The target is a type II toxin-antitoxin system VapC family toxin from Cytophagales.

Target sequence: MAAGYLSDTNTLIDYLSEKYPTQALEWLDGIYETEAAISVINQIEALGFNFENPEEEQKCLQFVDASVIYPLDDEVVSRTIQLRKQVKIKLPDAIVAATALVHDLQLISRNTADFNKISGLVVINPYELPQS

Starting nanobody, numbered sequentially along the chain: QVQLQESGGGLEQAGDSLRLSCAASGLTRRTFDMGWFRQAPGKEREFVAYIELRDGTTYYTNSVKGRFTISRDNAKNTVYLQMNSLKPEDTAVYYCARSRLGGSLTSVSTVPYWGQGTQVTVSS

Structure prediction before any mutation:
């Protein structure tokens, strides 16, 4: 059984700018060779950015074009509403978390403090992987 | 896993031409850039050229501009390096490289996938 992953916007940006330690980049390389998956929220945030360098924008477009993009559908909407009644969480984060829960995905994010409040959500921060 | 196989290396005389090929295989269903680096004896591996597979934009190190041309065959997931007007200074092991998803190929330290290398020797 293969684990499924959902990447948030910061993960996409940090990966493309290669800010992660080598081991984390290699770990993400393996995941993204199989499948890169994001929420429509992450698509909007990433592509709505005003890039100074056209090469950076092209890299972002390539990533998004190759990704599975989960929509804000009725099931995700319902789960998001439920989450916002249960925990104090900003709406974009709630949608991303709900997307992961609805689709049984592990969330890749460096912002673990807000997501750790959510029962049943597995959050993985690539900055906290062991180094070799 | 991702495998890169270079071919086309050999011995040439200065002023001659040579074409290198690199085919990518494995789990390569995603759009990515490919390129060439080289390593001369006693020197560090250096960038030569790369091509963006999405739109075909090409990049070259200054010492090969106007002499080398990188191209691709999208159907075969293969890139080529046409090396014209060869100089003894071009003598090196040439390595094929493939980028991360959405990555670029201008730095050795961030390249995730390398070929085995092919020797190019240019005699004066």
């Amino acid at each position: 059984m293969a684990a499924g992953y959902l990447s948030d916007t910061n993960t996409l940006i940090d990966y493309l700018s290669e800010k992660y330690p080598t081991q984390a980049l290699e770990w993400l390389d393996g995941i993204y060779e199989t499948e890169a998956a994001i929420s429509v929220i992450n698509q909007i945030e990433a592509l709505g950015f005003n890039f100074e360098n056209p090469e950076e924008e092209q890299k972002c477009l390539q990533f998004v074009d190759a990704s599975v993009i989960y929509p804000l559908d009725d099931e995700v909407v319902s789960r998001t509403i439920q989450l916002r009644k249960q925990v104090k969480i900003k709406l974009p984060d709630a949608i991303v978390a709900a997307t992961a829960l609805v689709h049984d995905l592990q969330l890749i994010s460096r912002n673990t403090a807000d997501f750790n409040k959510i029962s049943g959500l597995v959050v993985i921060n690539p900055y906290e992987l062991p180094q070799s | 896993q991702v495998q890169l196989q270079e071919s086309g290396g050999g011995l040439e005389q200065a002023g001659d031409s040579l074409r290198l090929s690199c085919a990518a295989s494995g789990l390569t269903r995603r759009t990515f850039d490919m390129g060439w680096f080289r390593q001369a004896p006693g020197k560090e591996r250096e960038f030569v050229a790369y091509i963006e597979l999405r739109d075909g934009t090409t990049y070259y190190t200054n010492s090969v501009k106007g002499r080398f041309t990188i191209s691709r065959d999208n159907a075969k997931n293969t890139v080529y390096l046409q090396m014209n007007s060869l100089k003894p200074e071009d003598t090196a092991v040439y390595y094929c490289a493939r980028s991360r998803l959405g990555g670029s190929l201008t730095s050795v330290s961030t390249v995730p996938y390398w070929g085995q290398g092919t020797q190019v020797t240019v005699s004066s």

All structures and binding effects described here come from computation rather than measurement.

The replacement Thr28→Leu, in the nanobody's CDR1, is predicted to be neutral. Either side chain only grazes target Glu33, so the added hydrophobic bulk appears to find no use. The starting nanobody remains the parent sequence.

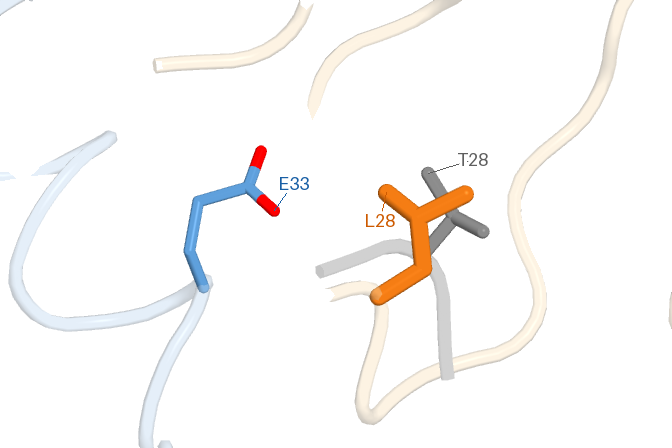
Thr28→Leu beside target Glu33, with the old side chain in gray, the new one in orange and target residues in blue. These views use one predicted model apiece and draw its polar contacts as dashes; the text goes by what most predictions agree on, which may be fewer bonds.

Arg98→Lys, in CDR3, is also predicted to be neutral. Lysine preserves the salt bridge to target Glu33, suggesting that either long, positively charged side chain will serve. Elsewhere, nanobody Val2 settles against Glu33 and nanobody Arg29 hydrogen-bonds to the backbone of target Ala66, without net advantage. Arg98 is retained.

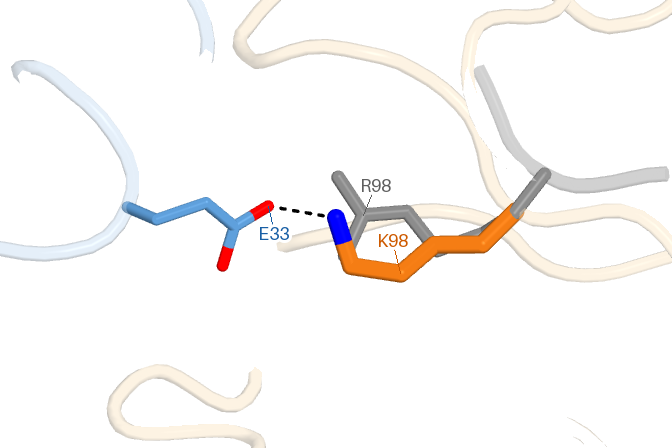
Arg98→Lys with target Glu33.

The Arg98→Asn variant is predicted to be deleterious. No reliable bound arrangement emerges, so its contacts cannot be described. Asparagine is short and uncharged, and since lysine is tolerated, the likely cause is the loss of a positive charge able to reach target Glu33.

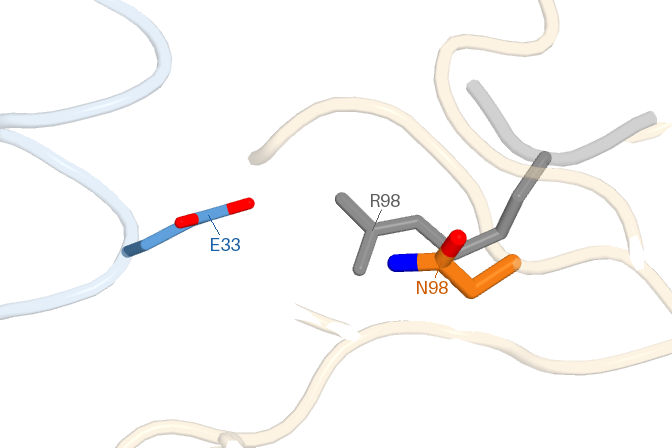
Arg98→Asn with target Glu33.

For Pro112→Ala, in CDR3, the predicted effect is neutral. Both residues merely brush target Asp29. Nanobody Val2, Thr28 and Arg29 gain contacts with target Glu33, while nanobody Arg100 loses its salt bridge to target Glu18. These shifts may offset one another, and the proline stays.

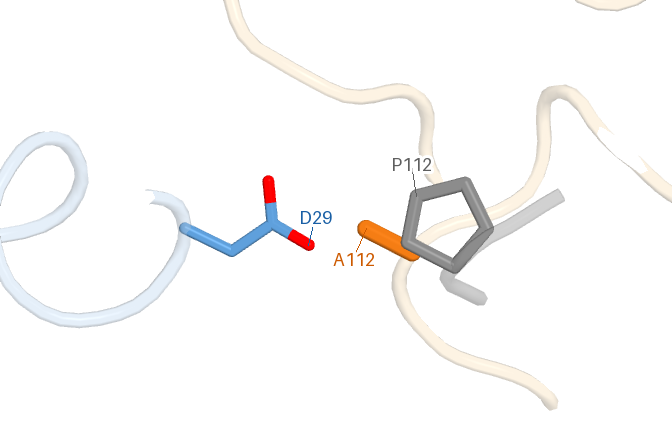
Pro112→Ala with target Asp29.

Another CDR3 replacement, Ser104→Asn, is predicted to be neutral. Serine lies at the fringe of target Lys59, whereas asparagine hydrogen-bonds to target Glu55, and nanobody Arg29 gains bonds to the backbone of target Tyr32 and Ala66. New hydrogen bonds need not bring a gain, perhaps because they displace equally good bonds to water. The parent sequence is unchanged.

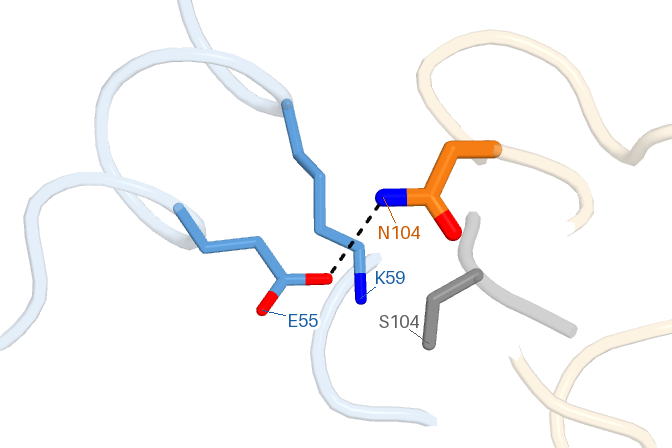
Ser104→Asn with target Glu55 and Lys59.

In CDR1, Leu27→Arg is predicted to be neutral. Leucine makes glancing contact with target Glu33, and arginine does the same with Glu33 and Thr34. No salt bridge forms, which suggests that a positive charge needs suitable geometry as well as an acidic neighbor. Leu27 is kept.

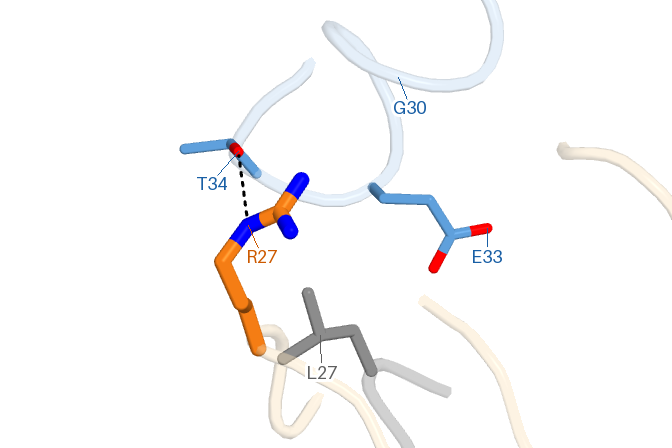
Leu27→Arg with target Gly30, Glu33 and Thr34.

Arg100→Phe, in CDR3, is predicted to be deleterious. In the parent sequence, the arginine lies against target Tyr15 and Asp29 and forms salt bridges with Glu18 and Asp29. The variant yields no dependable model of the complex. A phenyl ring could in principle pack against tyrosine, but it offers the carboxylates neither charge nor hydrogen bonds, which probably explains the setback.

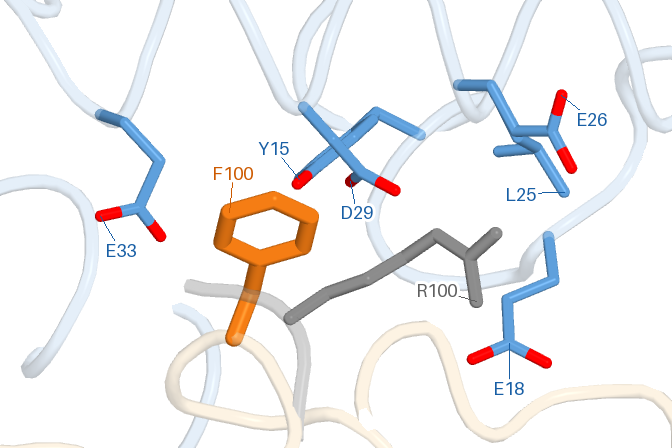
Arg100→Phe laid onto the parent's pose, with target Tyr15, Glu18, Leu25, Glu26, Asp29 and Glu33.

The CDR1 replacement Phe32→Tyr is predicted to be beneficial. Phenylalanine has no persistent contact with the target, whereas tyrosine hydrogen-bonds to target Glu33 and to the backbone of the target's own Tyr32. The side chains differ only by a hydroxyl group, so the ring seems already well placed to present a polar group to this helix. This variant becomes the parent sequence.

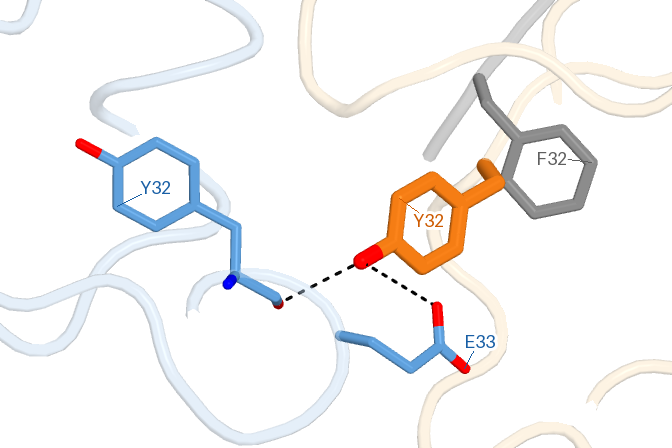
Nanobody Phe32→Tyr with target Tyr32 and Glu33.

Next door, Thr31→Asn is predicted to be neutral. Threonine skims target Ala66, and asparagine skims both Gln62 and Ala66. Exchanging one small polar side chain for another creates no firm interaction, and Thr31 remains.

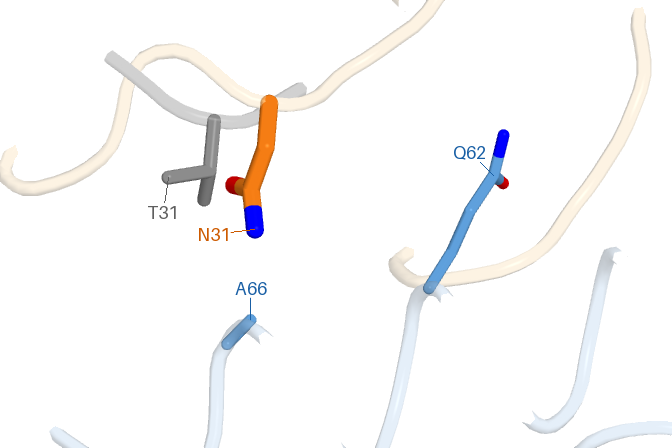
Thr31→Asn with target Gln62 and Ala66.

With Leu53→Trp, in CDR2, the predicted effect is beneficial. Leucine does not consistently reach the target, but tryptophan rests on Gln62, Asp65 and Ala66, along one face of a target helix. Its broad indole ring plausibly covers surface that leucine cannot. In addition, nanobody Arg29 packs against target Glu33, and target Gln62 gains a hydrogen bond from nanobody Asp33 and packing from nanobody Glu52. Trp53 joins Tyr32 in the parent sequence.

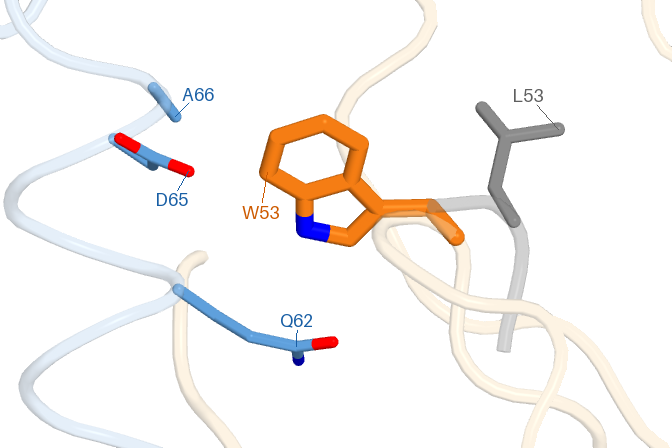
Leu53→Trp with target Gln62, Asp65 and Ala66.

Arg100→Tyr is predicted to be strongly deleterious. The arginine's packing on target Tyr15 and Asp29, and its salt bridges to Glu18 and Asp29, give way to a complex that cannot be modelled with confidence. With both phenylalanine and tyrosine faring poorly, this acidic site appears to need a flexible, positively charged side chain, for which a hydroxyl is no substitute. Arg100 stays.

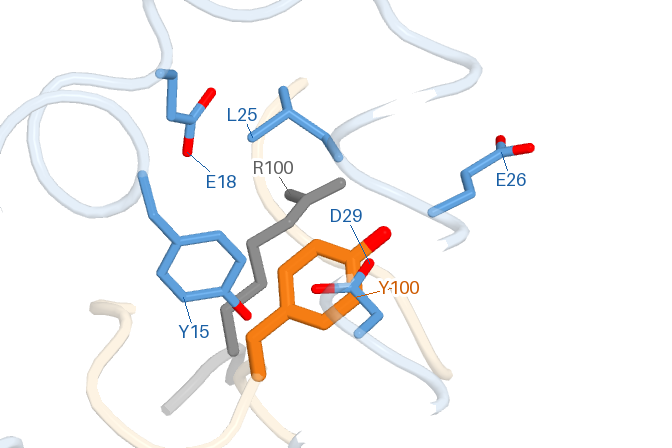
Arg100→Tyr laid onto the parent's pose, with target Tyr15, Glu18, Leu25, Glu26 and Asp29.

The variant Glu52→Arg/Ser104→Thr/Thr110→Ser is predicted to be beneficial. In CDR2, Arg52 keeps the glutamate's hydrogen bond to target Gln58 and its packing on Gln62, and now lies along Gln58 as well. In CDR3, Thr104, with its extra methyl group, packs against target Lys59, which serine only grazed. Ser110 hydrogen-bonds to Glu18 in a target loop, where threonine made a packing contact. The fit may thus be closer in several places, but no replacement can be credited individually. All three enter the parent sequence.

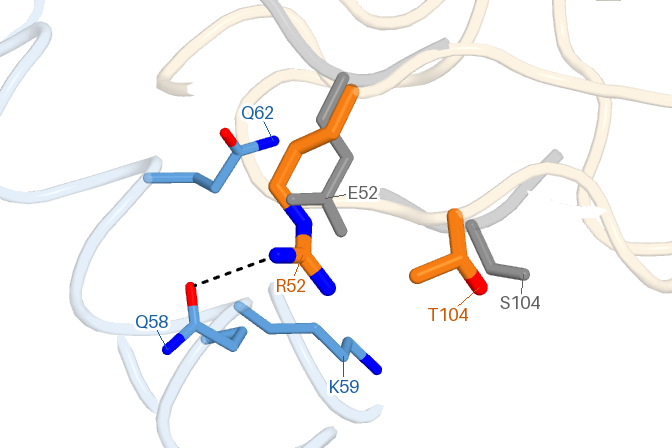
Glu52→Arg/Ser104→Thr with target Gln58, Lys59 and Gln62.

For Thr28→Ile/Asp33→Asn/Ser110→Asn, spanning CDR1 and CDR3, the prediction is strongly deleterious. By this stage Thr28 hydrogen-bonds to the backbone of target Glu33, and isoleucine loses that contact. Asn33 and Asn110 preserve the hydrogen bonds to target Gln62 and Glu18, respectively. Packing is lost between nanobody Arg29 and target Glu33, Trp53 and target Ala66, and Arg54 and target Asp65, although nanobody Tyr59 gains a hydrogen bond and packing with target Glu55. The cost may lie in this wider loosening of CDR1 and CDR2, which cannot be traced to one replacement. The variant is set aside.

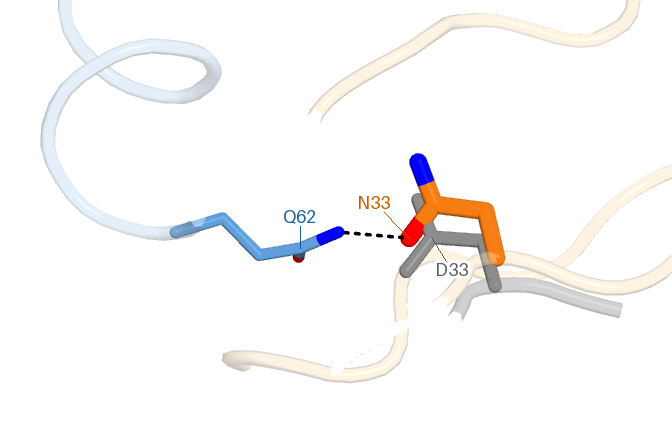
Nanobody Asp33→Asn with target Gln62.

Arg29→Val/Trp53→Leu/Gly102→Arg, which alters all three CDRs, is predicted to be strongly deleterious. No trustworthy pose is obtained. In the parent sequence, Arg29 hydrogen-bonds to the backbone of target Tyr32 and Ala66 and packs on Glu33 and Ala66, a reach that valine lacks. Leu53 undoes the earlier beneficial replacement. Gly102 sits lightly against target Leu16, Lys59, Gln62 and Phe63, where arginine may not fit. Each could contribute, and none is carried forward.

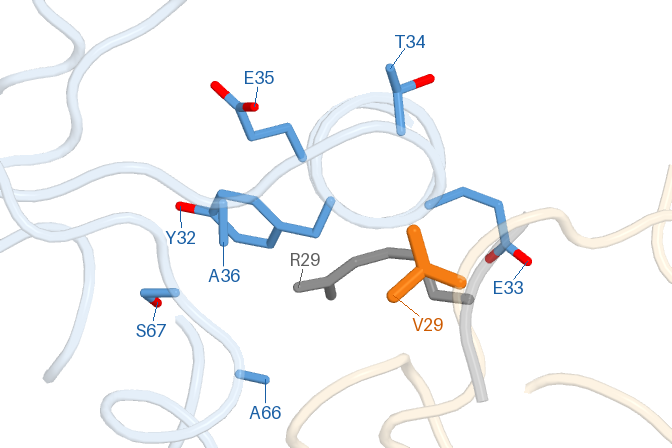
Arg29→Val laid onto the parent's pose, with target Tyr32, Glu33, Thr34, Glu35, Ala36, Ala66 and Ser67.

The combination Asp33→Leu/Gly103→Ser/Ser109→Arg, in CDR1 and CDR3, is predicted to be strongly deleterious. Leucine cannot make the aspartate's hydrogen bond to target Gln62. Gly103 lightly touched target Leu16 and Lys59, and Ser109 target Glu18, but neither successor holds a steady contact. The backbone of nanobody Gly102 gains a hydrogen bond to target Gln62, yet Arg52 stops packing on target Gln58 and Gln62, and Trp53 on target Asp65. The fit along this helix seems to weaken, though the individual roles are unresolved. The parent sequence stands.

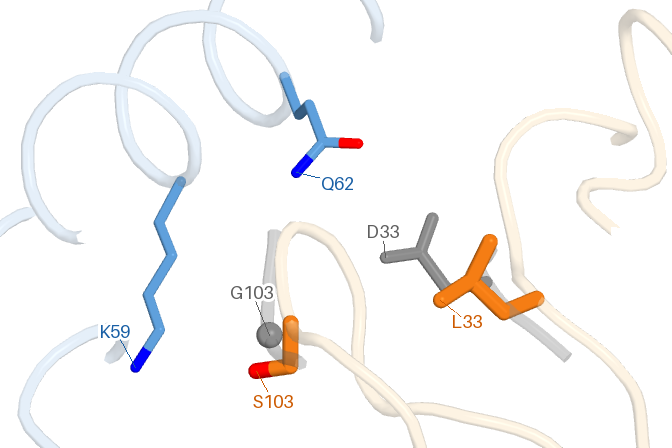
Asp33→Leu/Gly103→Ser with target Lys59 and Gln62.

The best design overall carries Phe32→Tyr/Glu52→Arg/Leu53→Trp/Ser104→Thr/Thr110→Ser. It is predicted to be a large improvement on the starting nanobody, and its interface is modelled with moderate confidence.

Final sequence: QVQLQESGGGLEQAGDSLRLSCAASGLTRRTYDMGWFRQAPGKEREFVAYIRWRDGTTYYTNSVKGRFTISRDNAKNTVYLQMNSLKPEDTAVYYCARSRLGGTLTSVSSVPYWGQGTQVTVSS

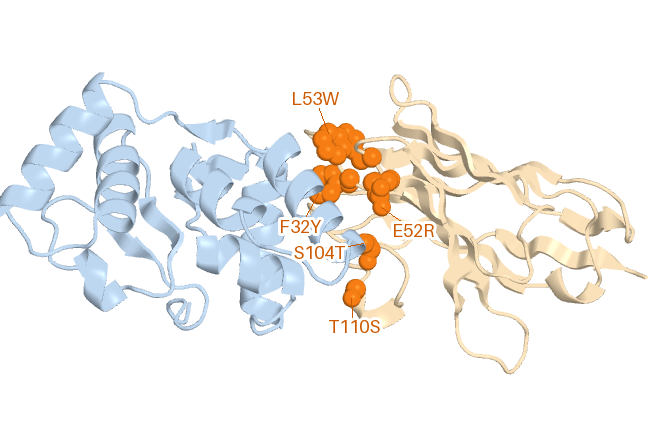
The final complex, with the target in pale blue, the nanobody in pale orange and side chains that differ from the start as orange spheres.

The predictions favor a binder that meets this target's acidic residues with well-placed positive charges: arginine at 100 for target Glu18 and Asp29, arginine or lysine at 98 for target Glu33, and Arg54, never varied here, for target Asp65. They also favor tyrosine at 32, to hydrogen-bond with the helix bearing target Glu33, and tryptophan at 53, to cover target Gln62, Asp65 and Ala66. Nanobody Leu101, likewise untested, supplies a hydrophobic contact with target Tyr32, Phe63 and Ala66.

Arg52, Thr104 and Ser110 are favored as a set. Nanobody Thr28, Arg29, Asp33, Gly102 and Gly103 are prudent to keep, although the evidence against replacing them comes only from combined variants. The clearest things to avoid are aromatic rings at 100 and a short, uncharged side chain at 98, while replacements that merely graze the target, as at 27 and 31, are predicted to offer little.